The starting design was a 64-residue helical minibinder that sat with its third helix against the target, a gamma-glutamylcyclotransferase family protein from Spirosomataceae, and its second helix beside one of the target's loops.

Target sequence: MEKLYNLFTYGTLMQGFDNPYARKLRLSANYIGKGYFNGKLFRVEWYPGALYEPDAPTRVHGEIYQLNSLEILNELDEYEDVLEDEAASLYVRKVVPVRCSQELVRDSQEVIIPCWAYLYNQPVTDLPLIENGYFKTTP

Starting binder sequence: GAPTPEDIAEILRIVREARTEPEFAALIRQEFGEEGLDMGYAHQYEVAFRKVQRRREKEEEANQ

Computed backbone of the complex, before any changes:
């Protein structure tokens, strides 16, 4: 089976962020474009957390990367505190259908690109919802 | 920008002192203000805090 090299990021790994992991991602992958999945984006203090909810009226916007190698996922899993005990993990890595609005495809439907994404795995009950689905560095 | 060595020392002290997630966030705000740490770096320090918490929980279980 062919492995999945697409990664969707909606938070501190995006191009606007300057940290070692975001820099390594940009050196180890090709930026494909912007996209979104149906879901909810929450603010967790100074970083975001998203839930995938295909029936949600809101969207989570971000960036699509094609990874040069799957080995970087090991480092990103550590960055995202993905644990063997899934219930204890800060984030879990799952495949989501990302919709991409390419300028070059005027007459067709949105392109659906399956991507790895880090989905928030802790309670969101008291967290602020980012209704427009765009995470940014300043409130 | 990247935290200075002095910032890192303060962050690591807070990582070791805080006992809960709300306390960690409050101590960061107290030390660095409401805007806190550079948003690009704050995530890593949250994960560091979580690692320390897991170690403490394991040590407490071993001592019971």
């Amino acid at each position: 089976m062919e492995k999945l090299y697409n990664l969707f990021t909606y938070g501190t790994l995006m191009q606007g962020f300057d940290n070692p992991y975001a820099r390594k991602l940009r050196l180890s992958a090709n930026y494909i474009g912007k996209g979104y999945f149906n879901g909810k984006l929450f603010r967790v203090e100074w970083y975001p957390g998203a839930l995938y909810e295909p029936d949600a009226p809101t969207r989570v916007h971000g960036e699509i990367y094609q990874l040069n190698s799957l080995e970087i996922l090991n480092e990103l899993d550590e960055y995202e505190d993905v644990l063997e005990d899934e219930a204890a993990s800060l984030y879990v890595r799952k495949v989501v259908p990302v919709r991409c609005s390419q300028e070059l495809v005027r007459d067709s439907q949105e392109v659906i690109i399956p991507c790895w994404a880090y989905l928030y795995n802790q309670p969101v009950t008291d967290l602020p919802l980012i209704e427009n689905g765009y995470f940014k560095t300043t409130p | 920008g990247a935290p200075t060595p002095e910032d890192i020392a303060e962050i690591l002290r807070i990582v070791r002192e805080a006992r809960t997630e709300p306390e960690f966030a409050a101590l960061i705000r107290q030390e660095f203000g409401e805007e806190g740490l550079d948003m690009g770096y704050a995530h890593q320090y949250e994960v560091a805090f979580r690692k320390v918490q897991r170690r403490r929980e394991k040590e407490e279980e071993a001592n019971q």

All structures and binding effects described here came from computation rather than measurement. On binder helix 2, Ala25, Ile28 and Arg29 gathered around target Glu45 and Trp46. On helix 3, binder residues 39 to 46 met a largely aromatic surface that included target Tyr21, Trp46, Tyr47, Tyr79 and Tyr91. Farther along, binder Arg50 and Arg54 formed salt bridges with target Asp81, and binder Lys51 with target Glu78. Each round was built on, and compared with, the best design so far, termed the parent sequence.

In round 1, the Gly1→Arg/Glu46→Ala variant was predicted to bind less tightly than the parent sequence, which was retained. Binder position 1 made no lasting contact with either side chain. In helix 3, Ala46 rested against target Tyr47 as the glutamate had, but binder Tyr41 lost its packing against target Asp18. The smaller side chain may have covered Tyr47 less well, although the two substitutions were not separated.

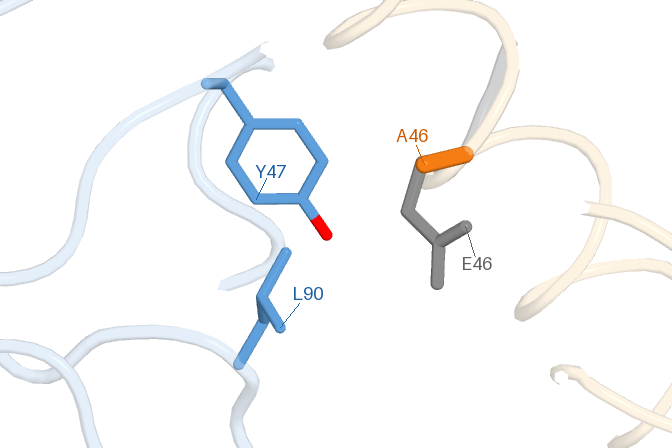
Glu46→Ala beside target Tyr47 and Leu90, with the old side chain in gray, the new one in orange and target residues in blue. Throughout, dashed lines are the polar contacts of just the one model drawn; the text counts only contacts that most of the models share.

Round 2 tested His43→Lys in helix 3, and the predicted result was improved binding. The histidine had lain among target Tyr47, Tyr79 and Tyr91, hydrogen bonding to Glu80 and the Tyr79 backbone. Lysine kept all three tyrosine contacts and formed a salt bridge with Glu80, while binder Ala25 gained contact with target Trp46. A flexible aliphatic chain probably suited this aromatic pocket better than the imidazole ring. Lys43 was carried forward.

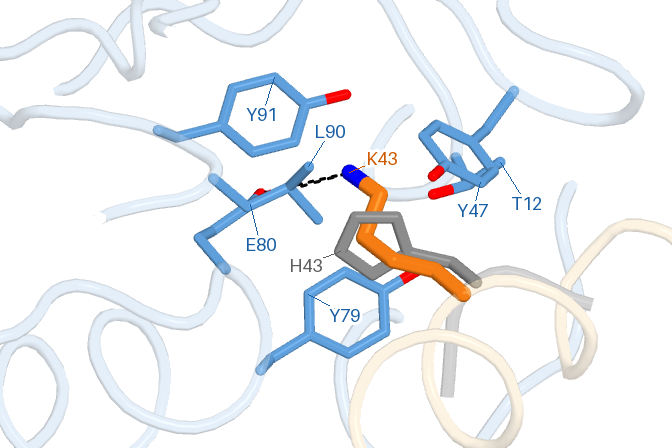
His43→Lys among target Tyr47, Tyr79, Glu80 and Tyr91.

When Arg29→Glu was put into helix 2 in round 3, computed affinity fell, and the substitution was dropped. Arginine had paired with target Glu45 and lain against Trp46, whereas glutamate only grazed the tryptophan. Replacing a salt bridge with two neighboring negative charges was the likely cost.

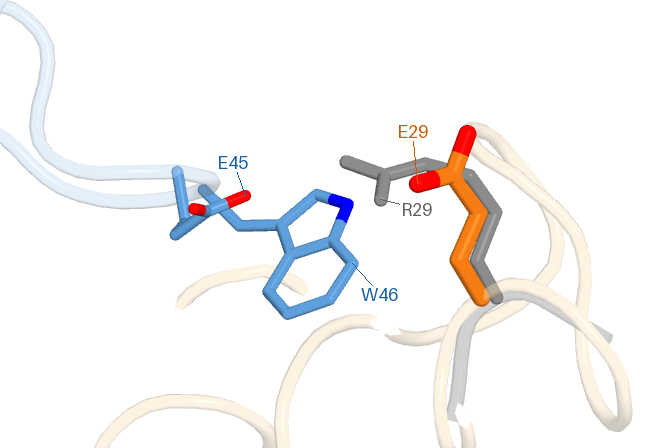
Arg29→Glu beside target Glu45 and Trp46.

Predicted binding after Glu46→Asp, in round 4, deteriorated sharply. The shorter acid still touched target Tyr47 and even added a hydrogen bond to it. However, binder Ala25 and Ile28 lost target Trp46, and binder Arg29 lost its salt bridge to target Glu45. Accommodating aspartate on helix 3 may therefore have unseated helix 2. Glu46 was kept.

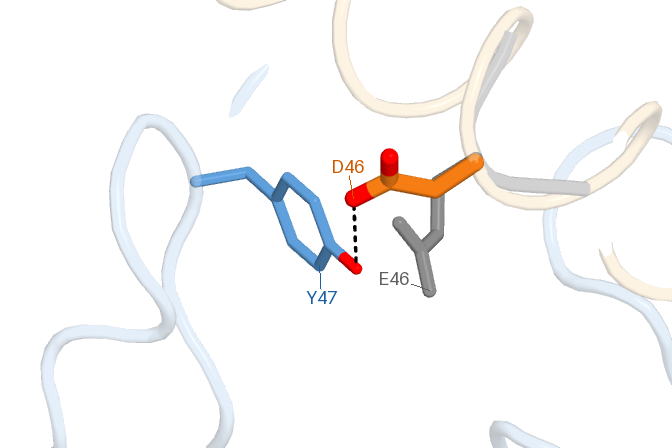
Glu46→Asp beside target Tyr47.

For the Arg50→Tyr variant of round 5, modelled affinity fell far below that of the parent sequence. From helix 3, the arginine had bridged to target Asp81, hydrogen bonded to the Ala88 backbone and rested on Leu90. The variant could not be placed reliably on the target, plausibly because a neutral ring could not reproduce those interactions, and it was discarded.

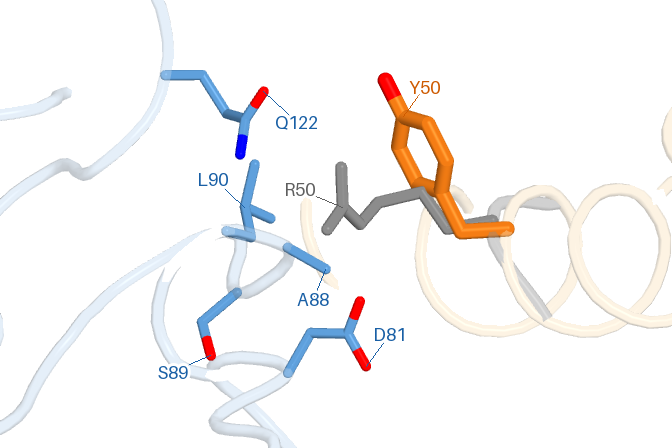
Arg50→Tyr, overlaid on the parent pose, near target Asp81, Ala88 and Leu90.

Taken alone in round 6, Arg50→Ala was predicted to bind far less tightly than the parent sequence. No dependable binding mode emerged, and Arg50 stayed. A methyl group was unlikely to clash, so the result pointed to loss of the arginine's interactions as a cause shared with the tyrosine variant.

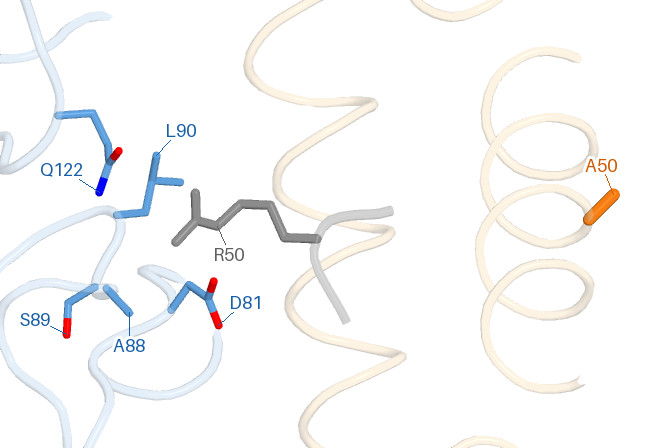
Arg50→Ala, overlaid on the parent pose, near target Asp81, Ala88 and Leu90.

Round 7 introduced Glu35→Phe, and the computed outcome was poorer binding. Neither side chain at this binder loop position held a persistent contact with the target, though the backbone hydrogen bond from binder Gly40 to target Asn19 disappeared. The local contacts did not explain the decline, and the parent sequence was unchanged.

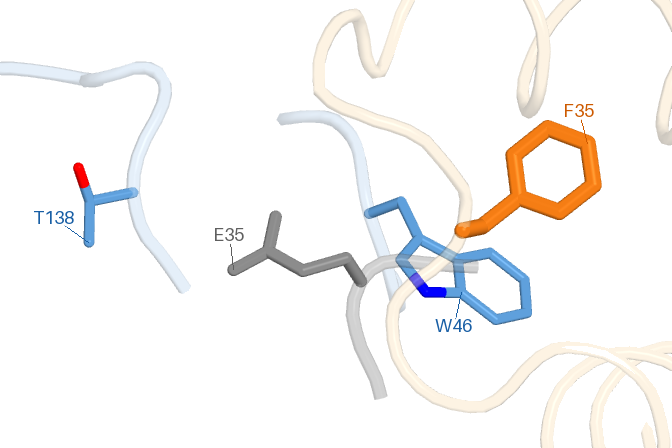
Glu35→Phe with target Trp46 and Thr138.

When Arg50→Phe was placed in the binder in round 8, predicted affinity fell steeply. The binding geometry was again uncertain, and the variant was set aside. Phenylalanine offered neither a charge for target Asp81 nor a side-chain donor for the Ala88 backbone, suggesting that hydrophobic bulk near Leu90 was not enough.

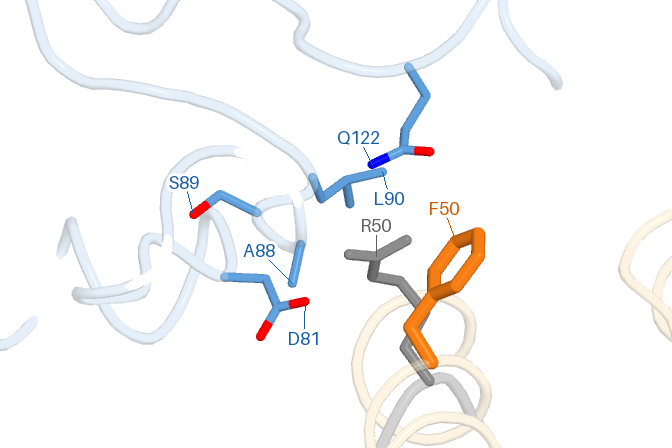
Arg50→Phe near target Asp81, Ala88 and Leu90.

Modelled binding after Met39→Pro/Lys43→Ile, in round 9, improved. Methionine had touched target Trp46, Phe135 and Thr137, of which proline kept only Phe135. Ile43 lay against target Tyr47 and Tyr79 but gave up the lysine's Glu80 salt bridge and Tyr91 contact, and binder Ala25 lost target Trp46. The contacts thus offered no obvious reason for the gain. Proline may have stabilized the start of helix 3, or isoleucine may have been easier to bury than a charge. Neither was tested separately, and both entered the parent sequence.

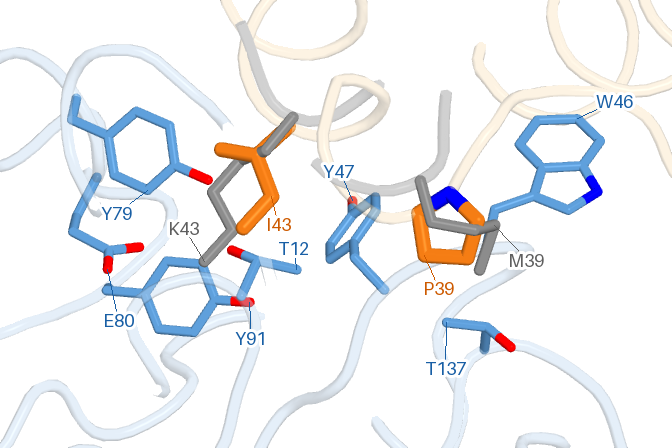
Met39→Pro/Lys43→Ile with target Trp46, Tyr47, Tyr79, Glu80, Tyr91 and Thr137.

For the Ala42→His variant of round 10, predicted affinity dropped markedly. The helix 3 alanine had sat against target Trp46, whereas histidine found no stable partner and the binder shifted. Binder Ala25 lost target Glu45, and binder Glu35 and Leu37 lost, respectively, a backbone hydrogen bond and a packing contact with Trp46. In this sequence context the larger ring apparently disturbed the fit, and Ala42 was retained.

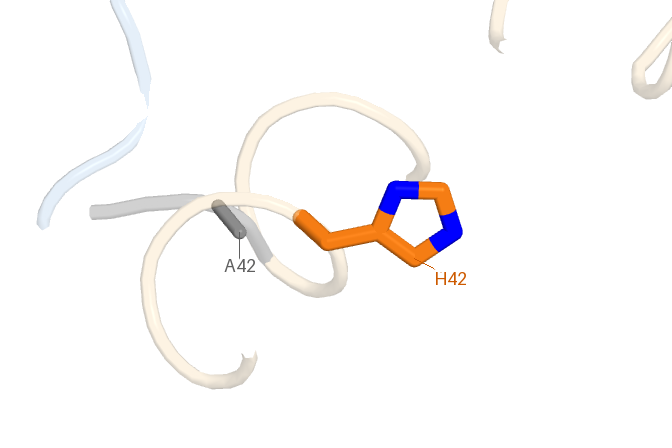
Ala42→His, with the earlier binder overlaid on the new pose and no target residue near enough to draw.

On its own, Arg54→Lys in round 11 gave a variant expected to bind much less tightly than the parent sequence. The helix 3 arginine had paired with target Asp81 and leaned on Leu83, while lysine merely brushed Ala88. Binder Lys51 also lost its salt bridge to target Glu78, and binder Tyr41 its hydrogen bond to the target Asp18 backbone. Positive charge seemed insufficient without arginine's reach and broad guanidinium group, and Arg54 stayed.

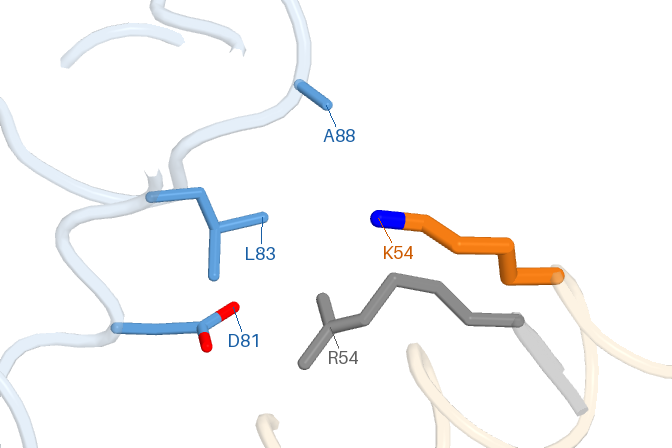
Arg54→Lys near target Asp81, Leu83 and Ala88.

Round 12 tested Ala25→Met in helix 2, with much poorer binding as the predicted result. Methionine kept the alanine's contact with target Glu45 and added one with Trp46, so the contacts did not account for the loss. Crowding beside this target loop was one possibility. The substitution was not kept.

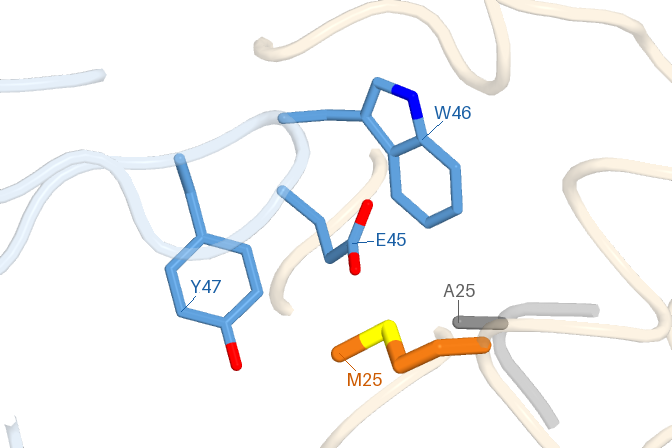
Ala25→Met beside target Glu45, Trp46 and Tyr47.

When Ala25→Val/Ile43→Arg was introduced in round 13, computed affinity fell, and the parent sequence stood. Arg43 preserved the contacts with target Tyr47 and Tyr79, added packing and a hydrogen bond with Tyr91, and bridged to Glu80. Val25 touched target Trp46 as well as Glu45, while binder Arg29 lost its contact with that tryptophan. Extra bulk at position 25 may again have been unfavorable, but a cost from Arg43 could not be excluded.

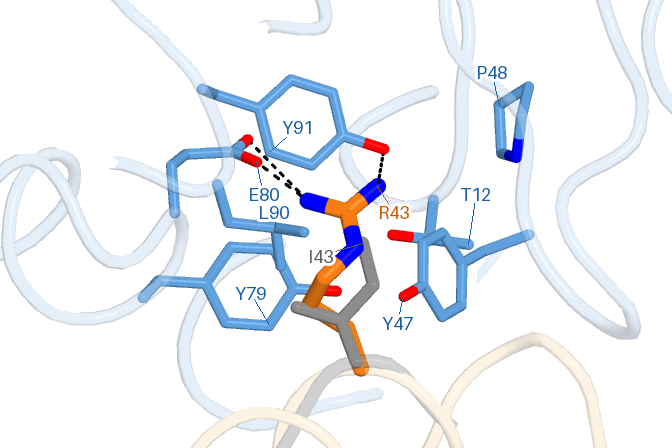
Ile43→Arg among target Tyr47, Tyr79, Glu80 and Tyr91.

Predicted binding after Ala42→His/Gln44→Met, in round 14, remained comparable to that of the parent sequence. Here His42 stayed against target Trp46, and Met44 added target Pro20 to the glutamine's contacts with Tyr21 and Tyr79. Binder Glu34 gained a backbone hydrogen bond to Trp46, binder Gly40 switched its backbone bond from target Asn19 to Tyr79, and binder Ile43 reached target Thr12. Binder Leu37 and Tyr41 lost their links to target Trp46 and Asp18, respectively. Comparison with round 10 suggested that Met44 offset the histidine's penalty, but the pair was not adopted.

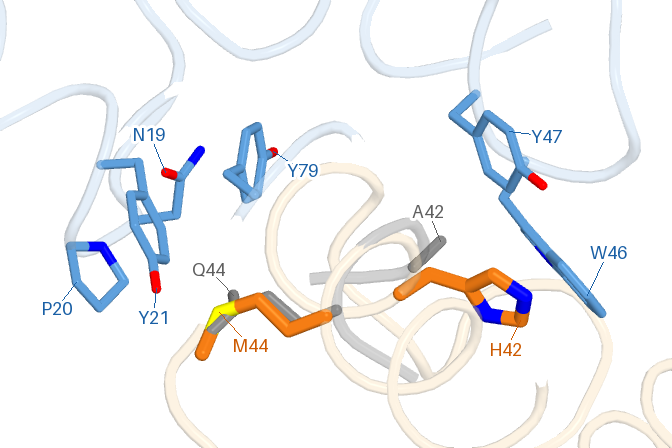
Ala42→His/Gln44→Met with target Pro20, Tyr21, Trp46 and Tyr79.

For the Leu37→Ile/Gly40→Asp variant of round 15, computed affinity fell greatly, and both substitutions were dropped. Leu37, in the binder loop, had lain against target Trp46, and Gly40, in helix 3, had made a backbone hydrogen bond to target Asn19. The variant yielded no trustworthy complex. An aspartate may not have fitted where glycine approached so closely, although the branched isoleucine could also have contributed.

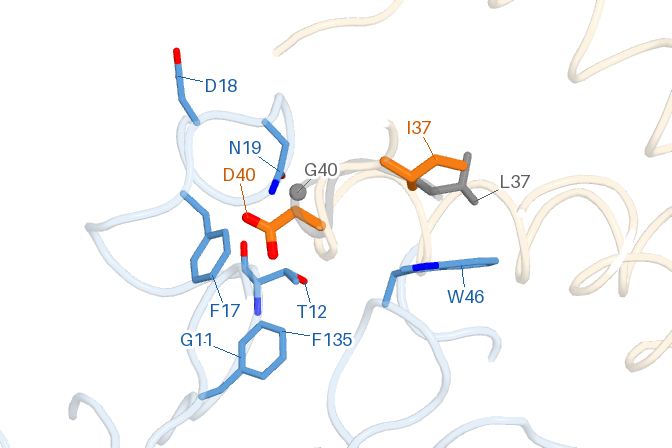
Leu37→Ile/Gly40→Asp, overlaid on the parent pose, near target Phe17, Asp18, Asn19 and Trp46.

Taken alone in round 16, Arg54→His was predicted to bind far less tightly than the parent sequence, which was retained. The variant's position on the target was poorly defined. Histidine, short and mostly neutral, probably could not replace the arginine's salt bridge to target Asp81 or its packing against Leu83.

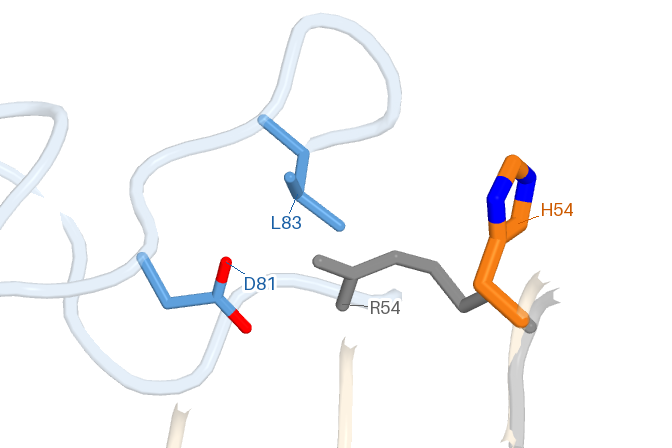
Arg54→His, overlaid on the parent pose, beside target Asp81 and Leu83.

Round 17 introduced Glu34→Met in the binder loop, and the modelled outcome was improved binding. Glutamate had only skimmed target Trp46, whereas methionine lay against both Glu45 and Trp46 and made a backbone hydrogen bond to the latter. Binder Gly33 gained a backbone bond to Trp46 as binder Glu35 lost one. Binder Gly40 exchanged target Asn19 for Tyr79, and binder Tyr41 lost its bond to target Asp18. A flexible nonpolar chain plausibly suited the indole better and removed a negative charge near Glu45. Met34 was carried forward.

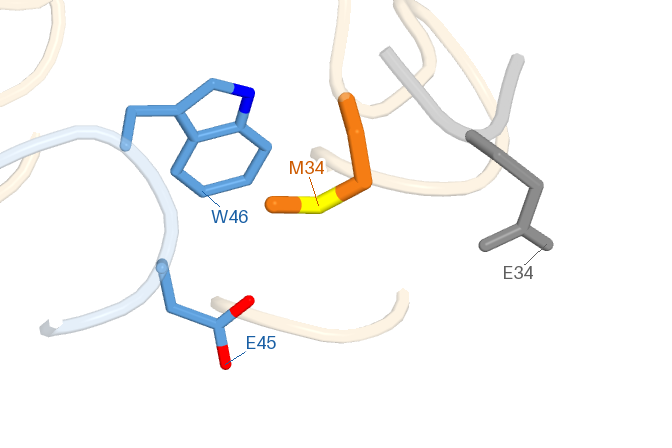
Glu34→Met beside target Glu45 and Trp46.

Predicted binding after Gln44→Met/Arg54→Met, in round 18, deteriorated severely, and the pair was rejected. Gln44 had contacted target Tyr21 and Tyr79, and Arg54 target Asp81 and Leu83, but the variant had no reliable placement. Earlier rounds made loss of the arginine the likelier cause, although neither substitution was isolated.

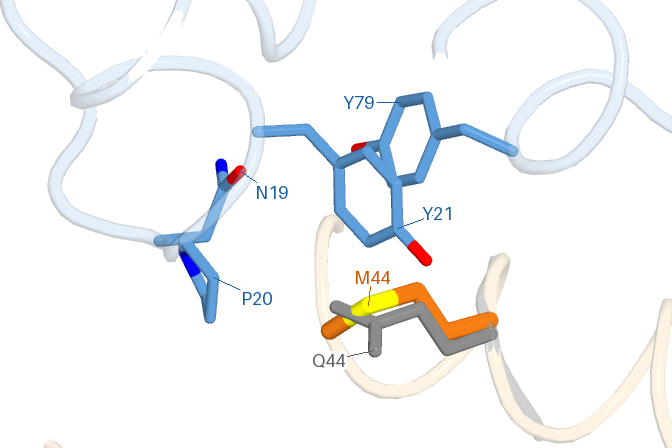
Gln44→Met, overlaid on the parent pose, near target Asn19, Pro20, Tyr21 and Tyr79.

The best design overall was that of round 17, which differed from the start by Glu34→Met/Met39→Pro/His43→Ile. Its interface was modelled with confidence, and its predicted binding was far better than that of the starting design.

Final binder sequence: GAPTPEDIAEILRIVREARTEPEFAALIRQEFGMEGLDPGYAIQYEVAFRKVQRRREKEEEANQ

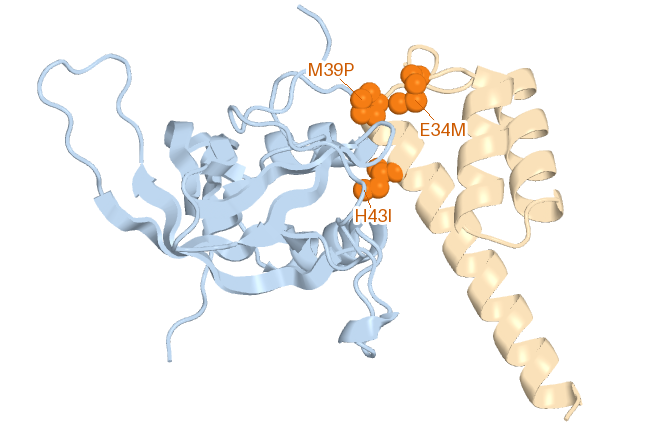
The final complex, with the target in pale blue, the binder in pale orange and side chains that differ from the start as orange spheres.

Overall, the predictions favored arginine at binder positions 50 and 54, both paired with target Asp81, and every variant lacking either fared much worse. Around target Glu45 and Trp46, they favored a binder with a small residue at 25, a positive Arg29 and a flexible, nonpolar Met34, alongside the packing of Ile28 and Leu37. Across the target's aromatic surface, they favored binder Pro39 and Ile43 as a pair, with Glu46 at full length and Gly40 and Ala42 left small, although the evidence for Gly40 came from a double substitution and His42 was tolerated with Met44. They disfavored an acid at binder position 29, bulk at 25, phenylalanine at 35 and a shortened side chain at 46, even where the new residue added a contact.